# Mutations in a minibinder against a Rhodobacterales glycosyl transferase family 28 protein

An arginine, lying near a leucine and a glutamate, marked a site of mixed charged and nonpolar character on the target, a glycosyl transferase family 28 C-terminal domain-containing protein from Rhodobacterales. An 87-residue minibinder was modelled against this site and a neighbouring hydrophobic helix. All structures and effects on binding came from a model's assessment of the interface, and none was measured.

Target sequence: MIFATVGTQLPFDRLTRALAGLAPELGEKIVAQVGAFGADQDGLDCRRQLTPAEFEELFTAARVVVAHAGIGTMLSARRWGKPLVVVPRRYALGEHRNDHQVATARQIAEIPGLYVAWKTDELGPLLRHHNLIPASETETPSRAVLVARLRAFVEE

Starting binder: GGLSPAQATLLKVEFAAQMAEVLDELMRVLERKIRREERRIRESGNGRRRRRYKRKKRMYKMKYRILKALRRYYVWIAHQNGVPFPQ

The predicted pose of the binder on its target:
Amino acid sequence: MIFATVGTQLPFDRLTRALAGLAPELGEKIVAQVGAFGADQDGLDCRRQLTPAEFEELFTAARVVVAHAGIGTMLSARRWGKPLVVVPRRYALGEHRNDHQVATARQIAEIPGLYVAWKTDELGPLLRHHNLIPASETETPSRAVLVARLRAFVEE
Amino acid sequence: GGLSPAQATLLKVEFAAQMAEVLDELMRVLERKIRREERRIRESGNGRRRRRYKRKKRMYKMKYRILKALRRYYVWIAHQNGVPFPQ
Repeated sequence: MIFATVGTQLPFDRLTRALAGLAPELGEKIVAQVGAFGADQDGLDCRRQLTPAEFEELFTAARVVVAHAGIGTMLSARRWGKPLVVVPRRYALGEHRNDHQVATARQIAEIPGLYVAWKTDELGPLLRHHNLIPASETETPSRAVLVARLRAFVEE
Repeated sequence: GGLSPAQATLLKVEFAAQMAEVLDELMRVLERKIRREERRIRESGNGRRRRRYKRKKRMYKMKYRILKALRRYYVWIAHQNGVPFPQ
């Protein structure tokens, strides 16, 4: 299944509408967190609010996640090892108070497991691709050293 | 350096989230140690052993407060970058 999330703050009906249009061609169930103010879309399993447990369950069950270009969703994709396709919100379309997400999307386009659909007509080709690289967290030696120090502190 | 501003932010917030989770785990370990010492105090009839258990309990509570403060710092980093994080 495909999990789509627009976050909880702002609707992103351009994204959810595009996914609804693709659902017949994809032949794959799409569960979409549309948010409190997002429109319901025929052909999607729309959810308004998700508990953290429900969000994690849907995210981890997904083959691919589709979202706005927000840092929080990118972190979740990396944590849970999922391919993530992002569509940046646009100021000119009234979707955000600025084009920060466009700048973010441009800067993360080369990170393995994070994919950008600059326009919604790019979603189909990406979502039909079943060999997308999953995102992954960075492991750093300095974090490992700090964690080891904290564990020792607790056990002293 | 080769990191863009968004990449640096992503990695910083990722590190903060990872640390907050480790701190949650360690705080749960300390909670278990505190409960163990509380049980030992209740069951203790010996003055020396009872005083030792009370000192250990105070030590674990101090460590808990330190980790809680550190966790608040990492949660604050996540919030400053627009990422909600469980309290």

Each variant was made from the template, meaning the best design up to that point. All mutations were in the binder, and target residues are identified as such.

## 1. Positions 6, 10, 14 and 19

The first variant had glutamine in place of Ala6, isoleucine in place of Leu10, tryptophan in place of Glu14 and tyrosine in place of Met19. Ala6 had rested on target Thr104 and Gln107, Leu10 and Glu14 on target Leu75 and Arg78, and Met19 on target Leu146 and Val147. Predicted binding was greatly reduced. The model could not place the binder reliably. Added bulk may have crowded the interface, but no single mutation could be blamed.

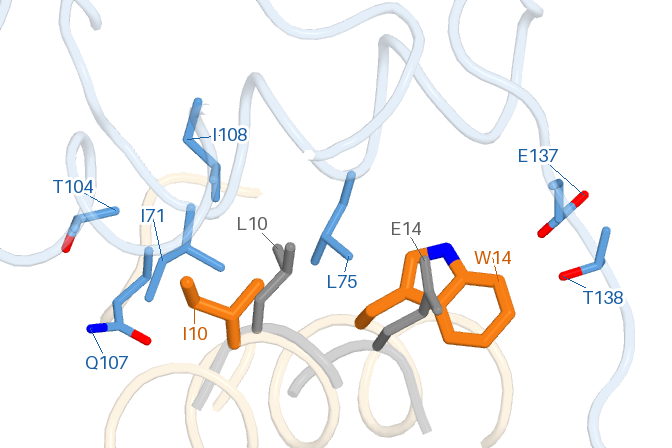
Tryptophan in place of Glu14 and isoleucine in place of Leu10 near target Leu75 and Glu137, with old side chains gray, new ones orange and target residues blue. Here and below, any dashes link polar atoms that lie close in one sampled model; the text goes by what most predictions agree on, which may be fewer bonds.

## 2. Positions 14 and 17

Glutamine in place of Glu14 was paired with leucine in place of Ala17, which had no lasting target contact. Glu14 had formed a salt bridge to target Arg78 and a hydrogen bond to the target Thr138 backbone, while lying near the like-charged target Glu137. This variant was less likely to bind, by the model. Gln14 hydrogen-bonded to target Arg78, but losing the salt bridge probably cost more than relieving the repulsion gained.

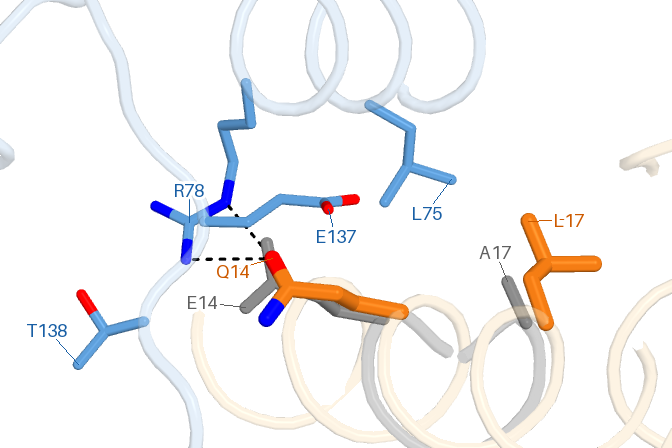
Glutamine in place of Glu14 and leucine in place of Ala17, with target Leu75, Arg78 and Glu137.

## 3. Position 14

Glutamine in place of Glu14, the charge partner of target Arg78, was next tested alone. Predicted binding was sharply reduced. No dependable binding arrangement emerged, suggesting that the arginine needed an acidic partner.

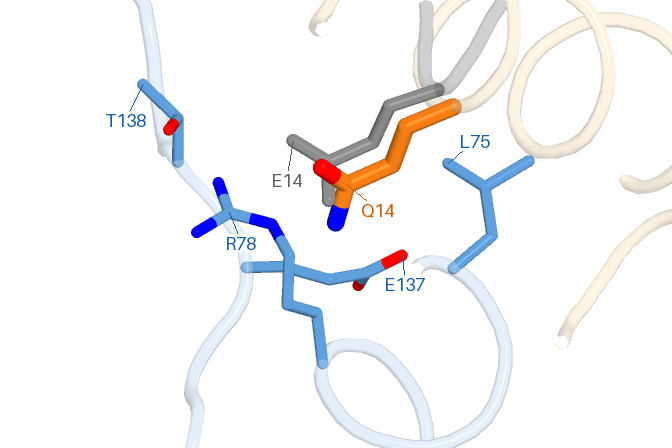
Glutamine in place of Glu14, overlaid on the template's pose beside target Arg78, Glu137 and Thr138.

## 4. Positions 11, 14, 21 and 27

This variant combined glutamate in place of Leu11, glutamine in place of Glu14, aspartate in place of Glu21 and lysine in place of Met27. Leu11 had grazed target Arg78 and Thr138, Glu14 and Glu21 had paired with target Arg78 and Arg79 respectively, and Met27 had no regular target partner. Predicted binding was improved, and all four mutations entered the template.

Glu11 now formed the salt bridge to target Arg78 and hydrogen-bonded to target Thr138. Gln14 hydrogen-bonded to that arginine and the threonine's backbone, while Asp21 kept the bridge to target Arg79. Moving the charge from position 14 to 11 plausibly satisfied the arginine with less repulsion from target Glu137, although the mutations were not separated.

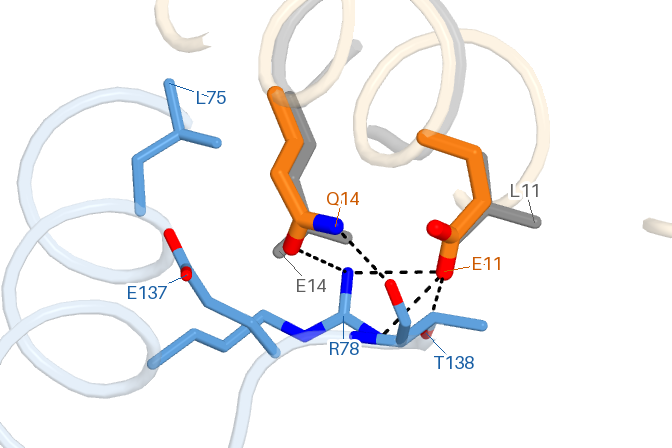
Glutamine in place of Glu14 and glutamate in place of Leu11, with target Arg78, Glu137 and Thr138.

## 5. Position 19

Isoleucine was put in place of Met19, which had lain against target Leu146 and Val147. Predicted binding was reduced. Ile19 reached only the leucine, while binder Phe15 and Leu23 gained contacts with target Leu146 and Leu150 respectively. This exchange did not clearly explain the decline.

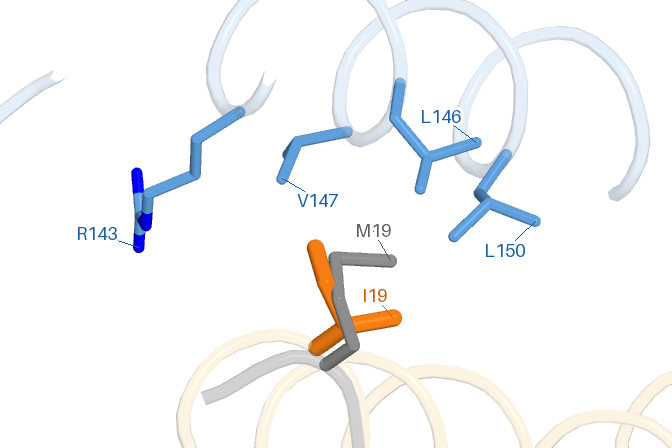
Isoleucine in place of Met19, with target Leu146, Val147 and Leu150.

## 6. Positions 7, 11, 15 and 66

The mutations were tryptophan in place of Gln7, alanine in place of Glu11, and tyrosine in place of both Phe15 and Ile66. The original residues had engaged target Ile111, Arg78, Arg143 and Phe153, in that order. By the model, the variant was far less likely to bind. Its placement was uncertain. Removing the acid again left target Arg78 without its charge partner, though the larger aromatic side chains could also have interfered.

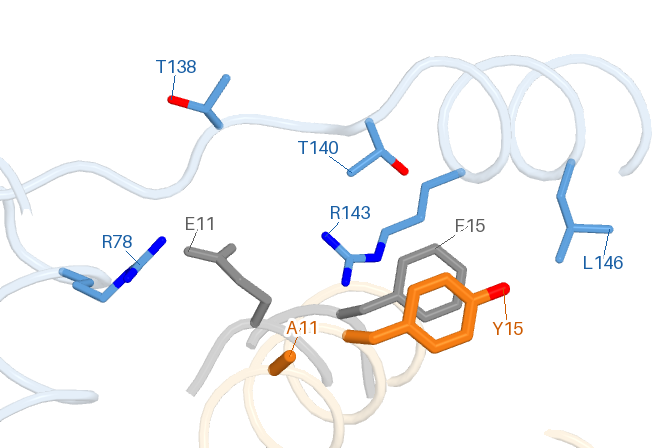
Tyrosine in place of Phe15 and alanine in place of Glu11, with target Arg78, Thr138 and Arg143.

## 7. Position 7

Methionine was introduced in place of Gln7, which had leaned on target Ile111. Predicted binding was greatly reduced. Met7 kept that contact, but binder Ser4 and Ala6 lost their packing against target Gln107 and Thr104 respectively, and binder Gln14 lost its hydrogen bond to target Arg78. The long nonpolar side chain may have shifted the start of the binder's first helix.

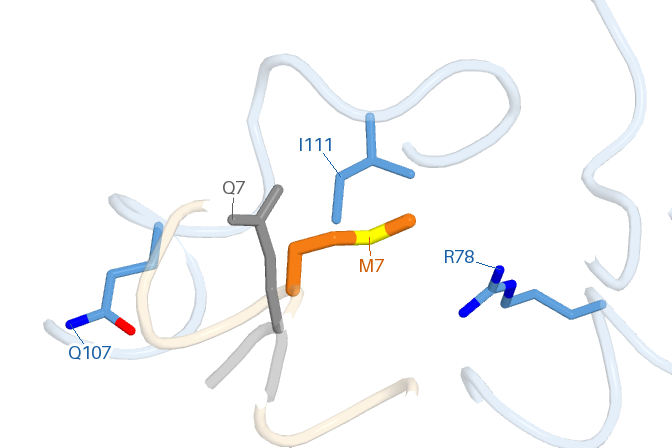
Methionine in place of Gln7, with target Arg78, Gln107 and Ile111.

## 8. Position 17

This variant had leucine in place of Ala17, a residue without a consistent target contact. The model judged it more likely to bind, and it became the template. Leu17 only brushed target Leu75, so contacts explained little. It may have helped shelter the edge of that nonpolar patch.

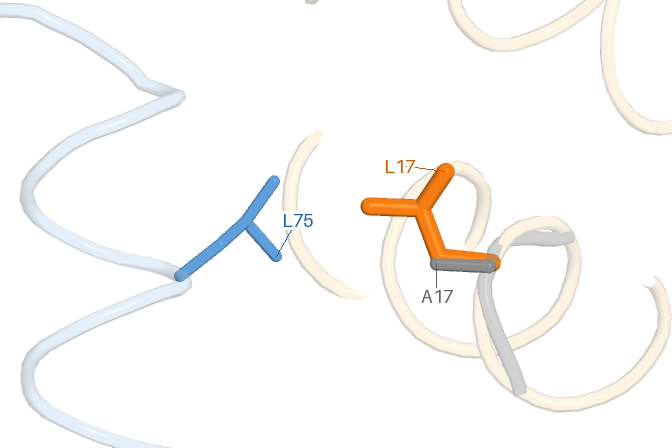
Leucine in place of Ala17, with target Leu75.

## 9. Position 19

Isoleucine in place of Met19, the neighbour of target Leu146 and Val147, was repeated with Leu17 present. Predicted binding was essentially unchanged, and the template was retained. Contacts shifted as in variant 5, so the earlier penalty did not appear intrinsic to isoleucine.

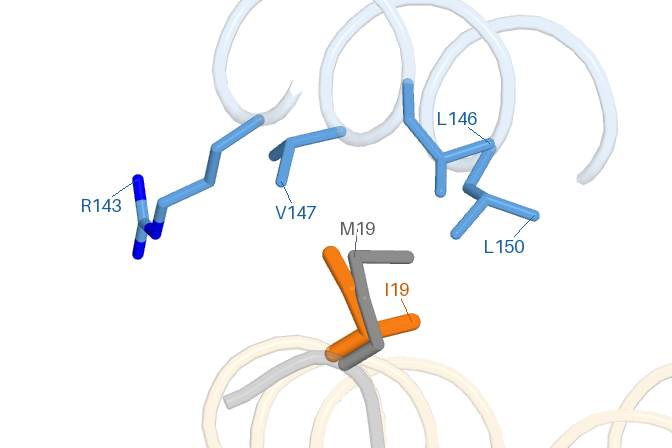
Isoleucine in place of Met19, beside target Arg143, Leu146, Val147 and Leu150.

## 10. Positions 7, 14, 74 and 83

Serine in place of Gln7 accompanied lysine in place of Gln14, leucine in place of Tyr74 and glutamate in place of Val83. Gln7 had contacted target Ile111, Gln14 target Glu137 and Thr138, and Val83 target Leu75, while Tyr74 had skimmed target Leu146. Predicted binding was severely reduced. The model settled on no reliable complex. A positive charge near target Arg78 and a carboxylate against target Leu75 were both possible causes.

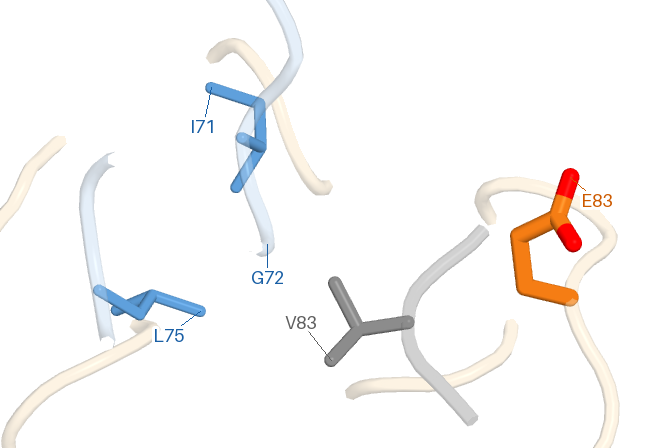
Glutamate in place of Val83, overlaid on the template's pose beside target Ile71, Gly72 and Leu75.

## 11. Position 13

Alanine stood in place of Val13, which had pressed against target Leu75. The variant was much less likely to bind, by the model. Ala13 still touched the leucine, but binder Val83 no longer did. Valine's extra bulk probably held this small hydrophobic cluster together.

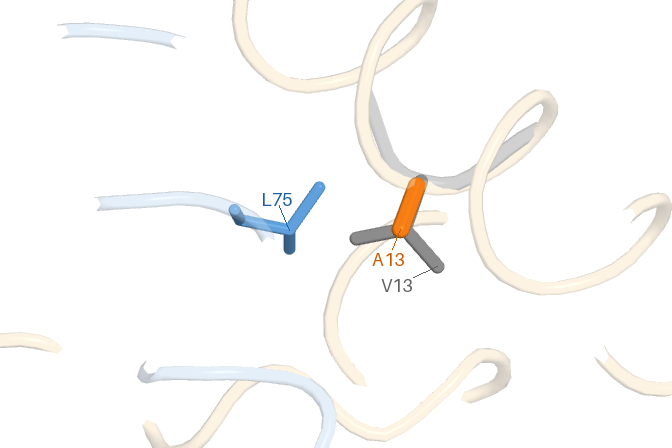
Alanine in place of Val13, with target Leu75.

## 12. Positions 4, 14, 21 and 85

This variant carried glycine in place of Ser4, glutamate in place of both Gln14 and Asp21, and tyrosine in place of Phe85. Ser4 had engaged target Gln107, Gln14 target Glu137 and Thr138, and Asp21 target Arg79, whereas Phe85 had no stable target contact. Predicted binding was reduced. Gly4 lost contact and Glu21 kept the salt bridge. Glu14 took target Arg78 away from binder Glu11 and again lay near target Glu137, perhaps restoring repulsion without any net gain in charge pairing.

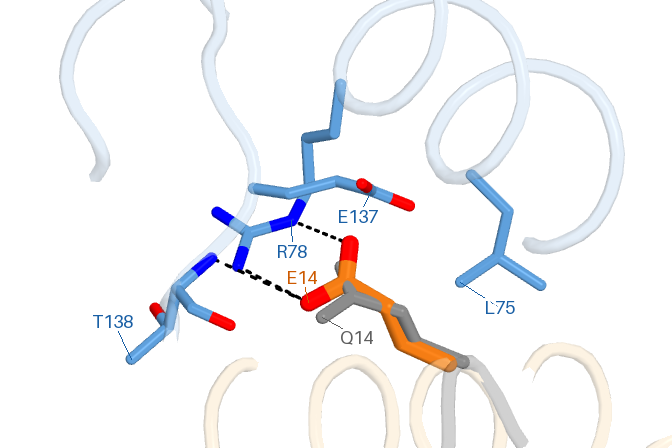
Glutamate in place of Gln14, with target Arg78, Glu137 and Thr138.

## 13. Positions 7 and 19

Valine in place of Gln7 was combined with isoleucine in place of Met19. The glutamine had touched target Ile111, and the methionine target Leu146 and Val147. Predicted binding was improved, and both mutations were carried forward. Val7 nestled against target Ile108 as well as Ile111, although binder Ser4 lost its hydrogen bond to the target Gln107 backbone. Ile19 behaved as before. A short, branched side chain apparently fitted the isoleucine pair better than glutamine or methionine had.

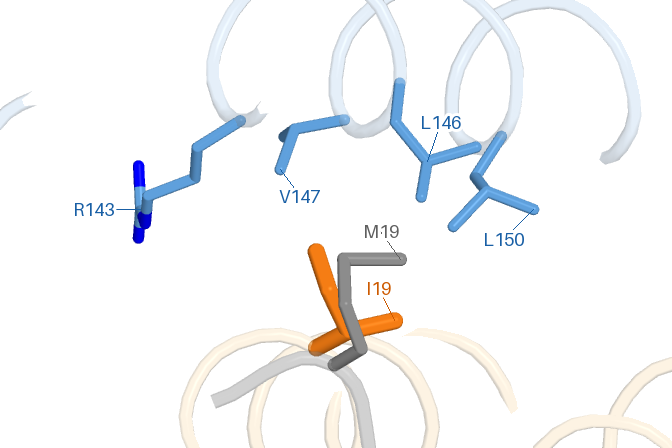
Isoleucine in place of Met19, near target Leu146, Val147 and Leu150.

## 14. Position 19

Methionine was restored in place of Ile19, which had contacted target Leu146. Predicted binding was about unchanged, and the template kept isoleucine. Met19 regained target Val147 and binder Leu70 reached target Leu150, while binder Phe15 and Leu23 gave up their added contacts. The two arrangements seemed comparable, pointing to Val7 as the source of the preceding gain.

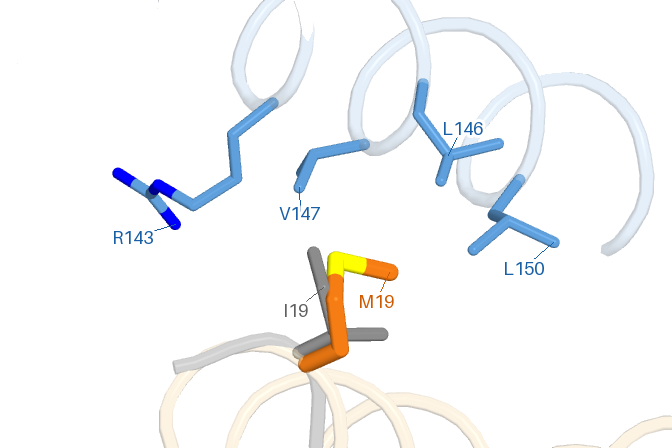
Methionine in place of Ile19, with target Leu146, Val147 and Leu150.

## 15. Positions 4, 6, 29 and 63

The mutations were aspartate in place of Ser4, leucine in place of Ala6, methionine in place of Val29 and arginine in place of Lys63. Ser4 and Ala6 had rested on target Gln107, Val29 had grazed target Val154 and Glu155, and Lys63 had hydrogen-bonded to the backbone of target Phe153 and Glu156. Predicted binding was greatly reduced. Leu6 additionally reached target Met74 and Ile111, and Met29 remained peripheral. Asp4 approached the like-charged target Glu110, and Arg63 bonded instead to the target Val154 backbone. Repulsion, crowding or altered hydrogen bonding could each have contributed.

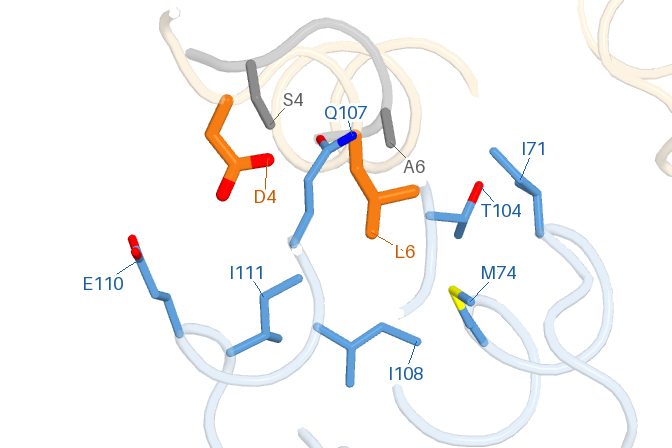
Leucine in place of Ala6 and aspartate in place of Ser4, with target Met74, Gln107, Glu110 and Ile111.

## The resulting design

Variant 13 was the best overall, with predicted binding greatly improved over the start and a confidently modelled interface. It carried Val7, Glu11, Gln14, Leu17, Ile19, Asp21 and Lys27.

Final binder: GGLSPAVATLEKVQFALQIADVLDELKRVLERKIRREERRIRESGNGRRRRRYKRKKRMYKMKYRILKALRRYYVWIAHQNGVPFPQ

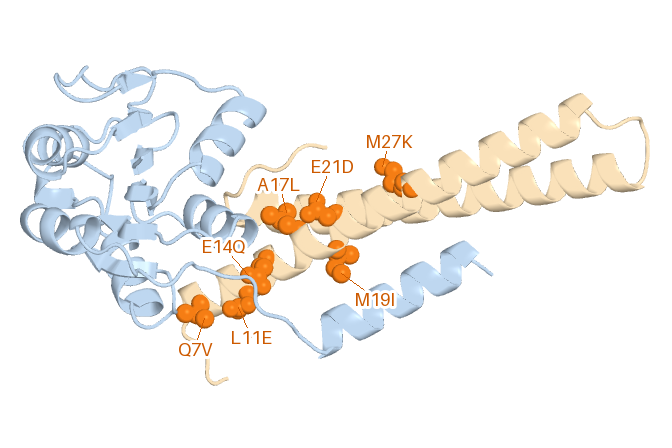
The final complex, with the target pale blue, the binder pale orange and side chains differing from the start as orange spheres.

## What the predictions favored

Around target Arg78, the predictions favored an acid at binder position 11 together with neutral, hydrogen-bonding glutamine at 14, next to target Glu137. Binder Asp21, Glu25 and Lys33 supplied opposite charges to target Arg79, Arg151 and Glu155 respectively.

Nonpolar positions called for a matching shape. The model preferred compact valine at 7 against target Ile108 and Ile111, and binder Leu10, Val13 and Val83 around target Leu75, with Leu17 at the rim. Position 19 accepted methionine or isoleucine in the later templates. Binder Phe15, Val22, Leu23, Leu26, Leu30, Ile66 and Leu67 covered the target helix from Arg143 to Val154, though none was tested alone.

The predictions disfavored leaving target Arg78 without an acidic partner, shrinking binder Val13 to alanine and placing methionine at 7. Less certainly, because the mutations came in groups, they also argued against acids at 4 or 83, bulk at 6, and lysine or tryptophan at 14.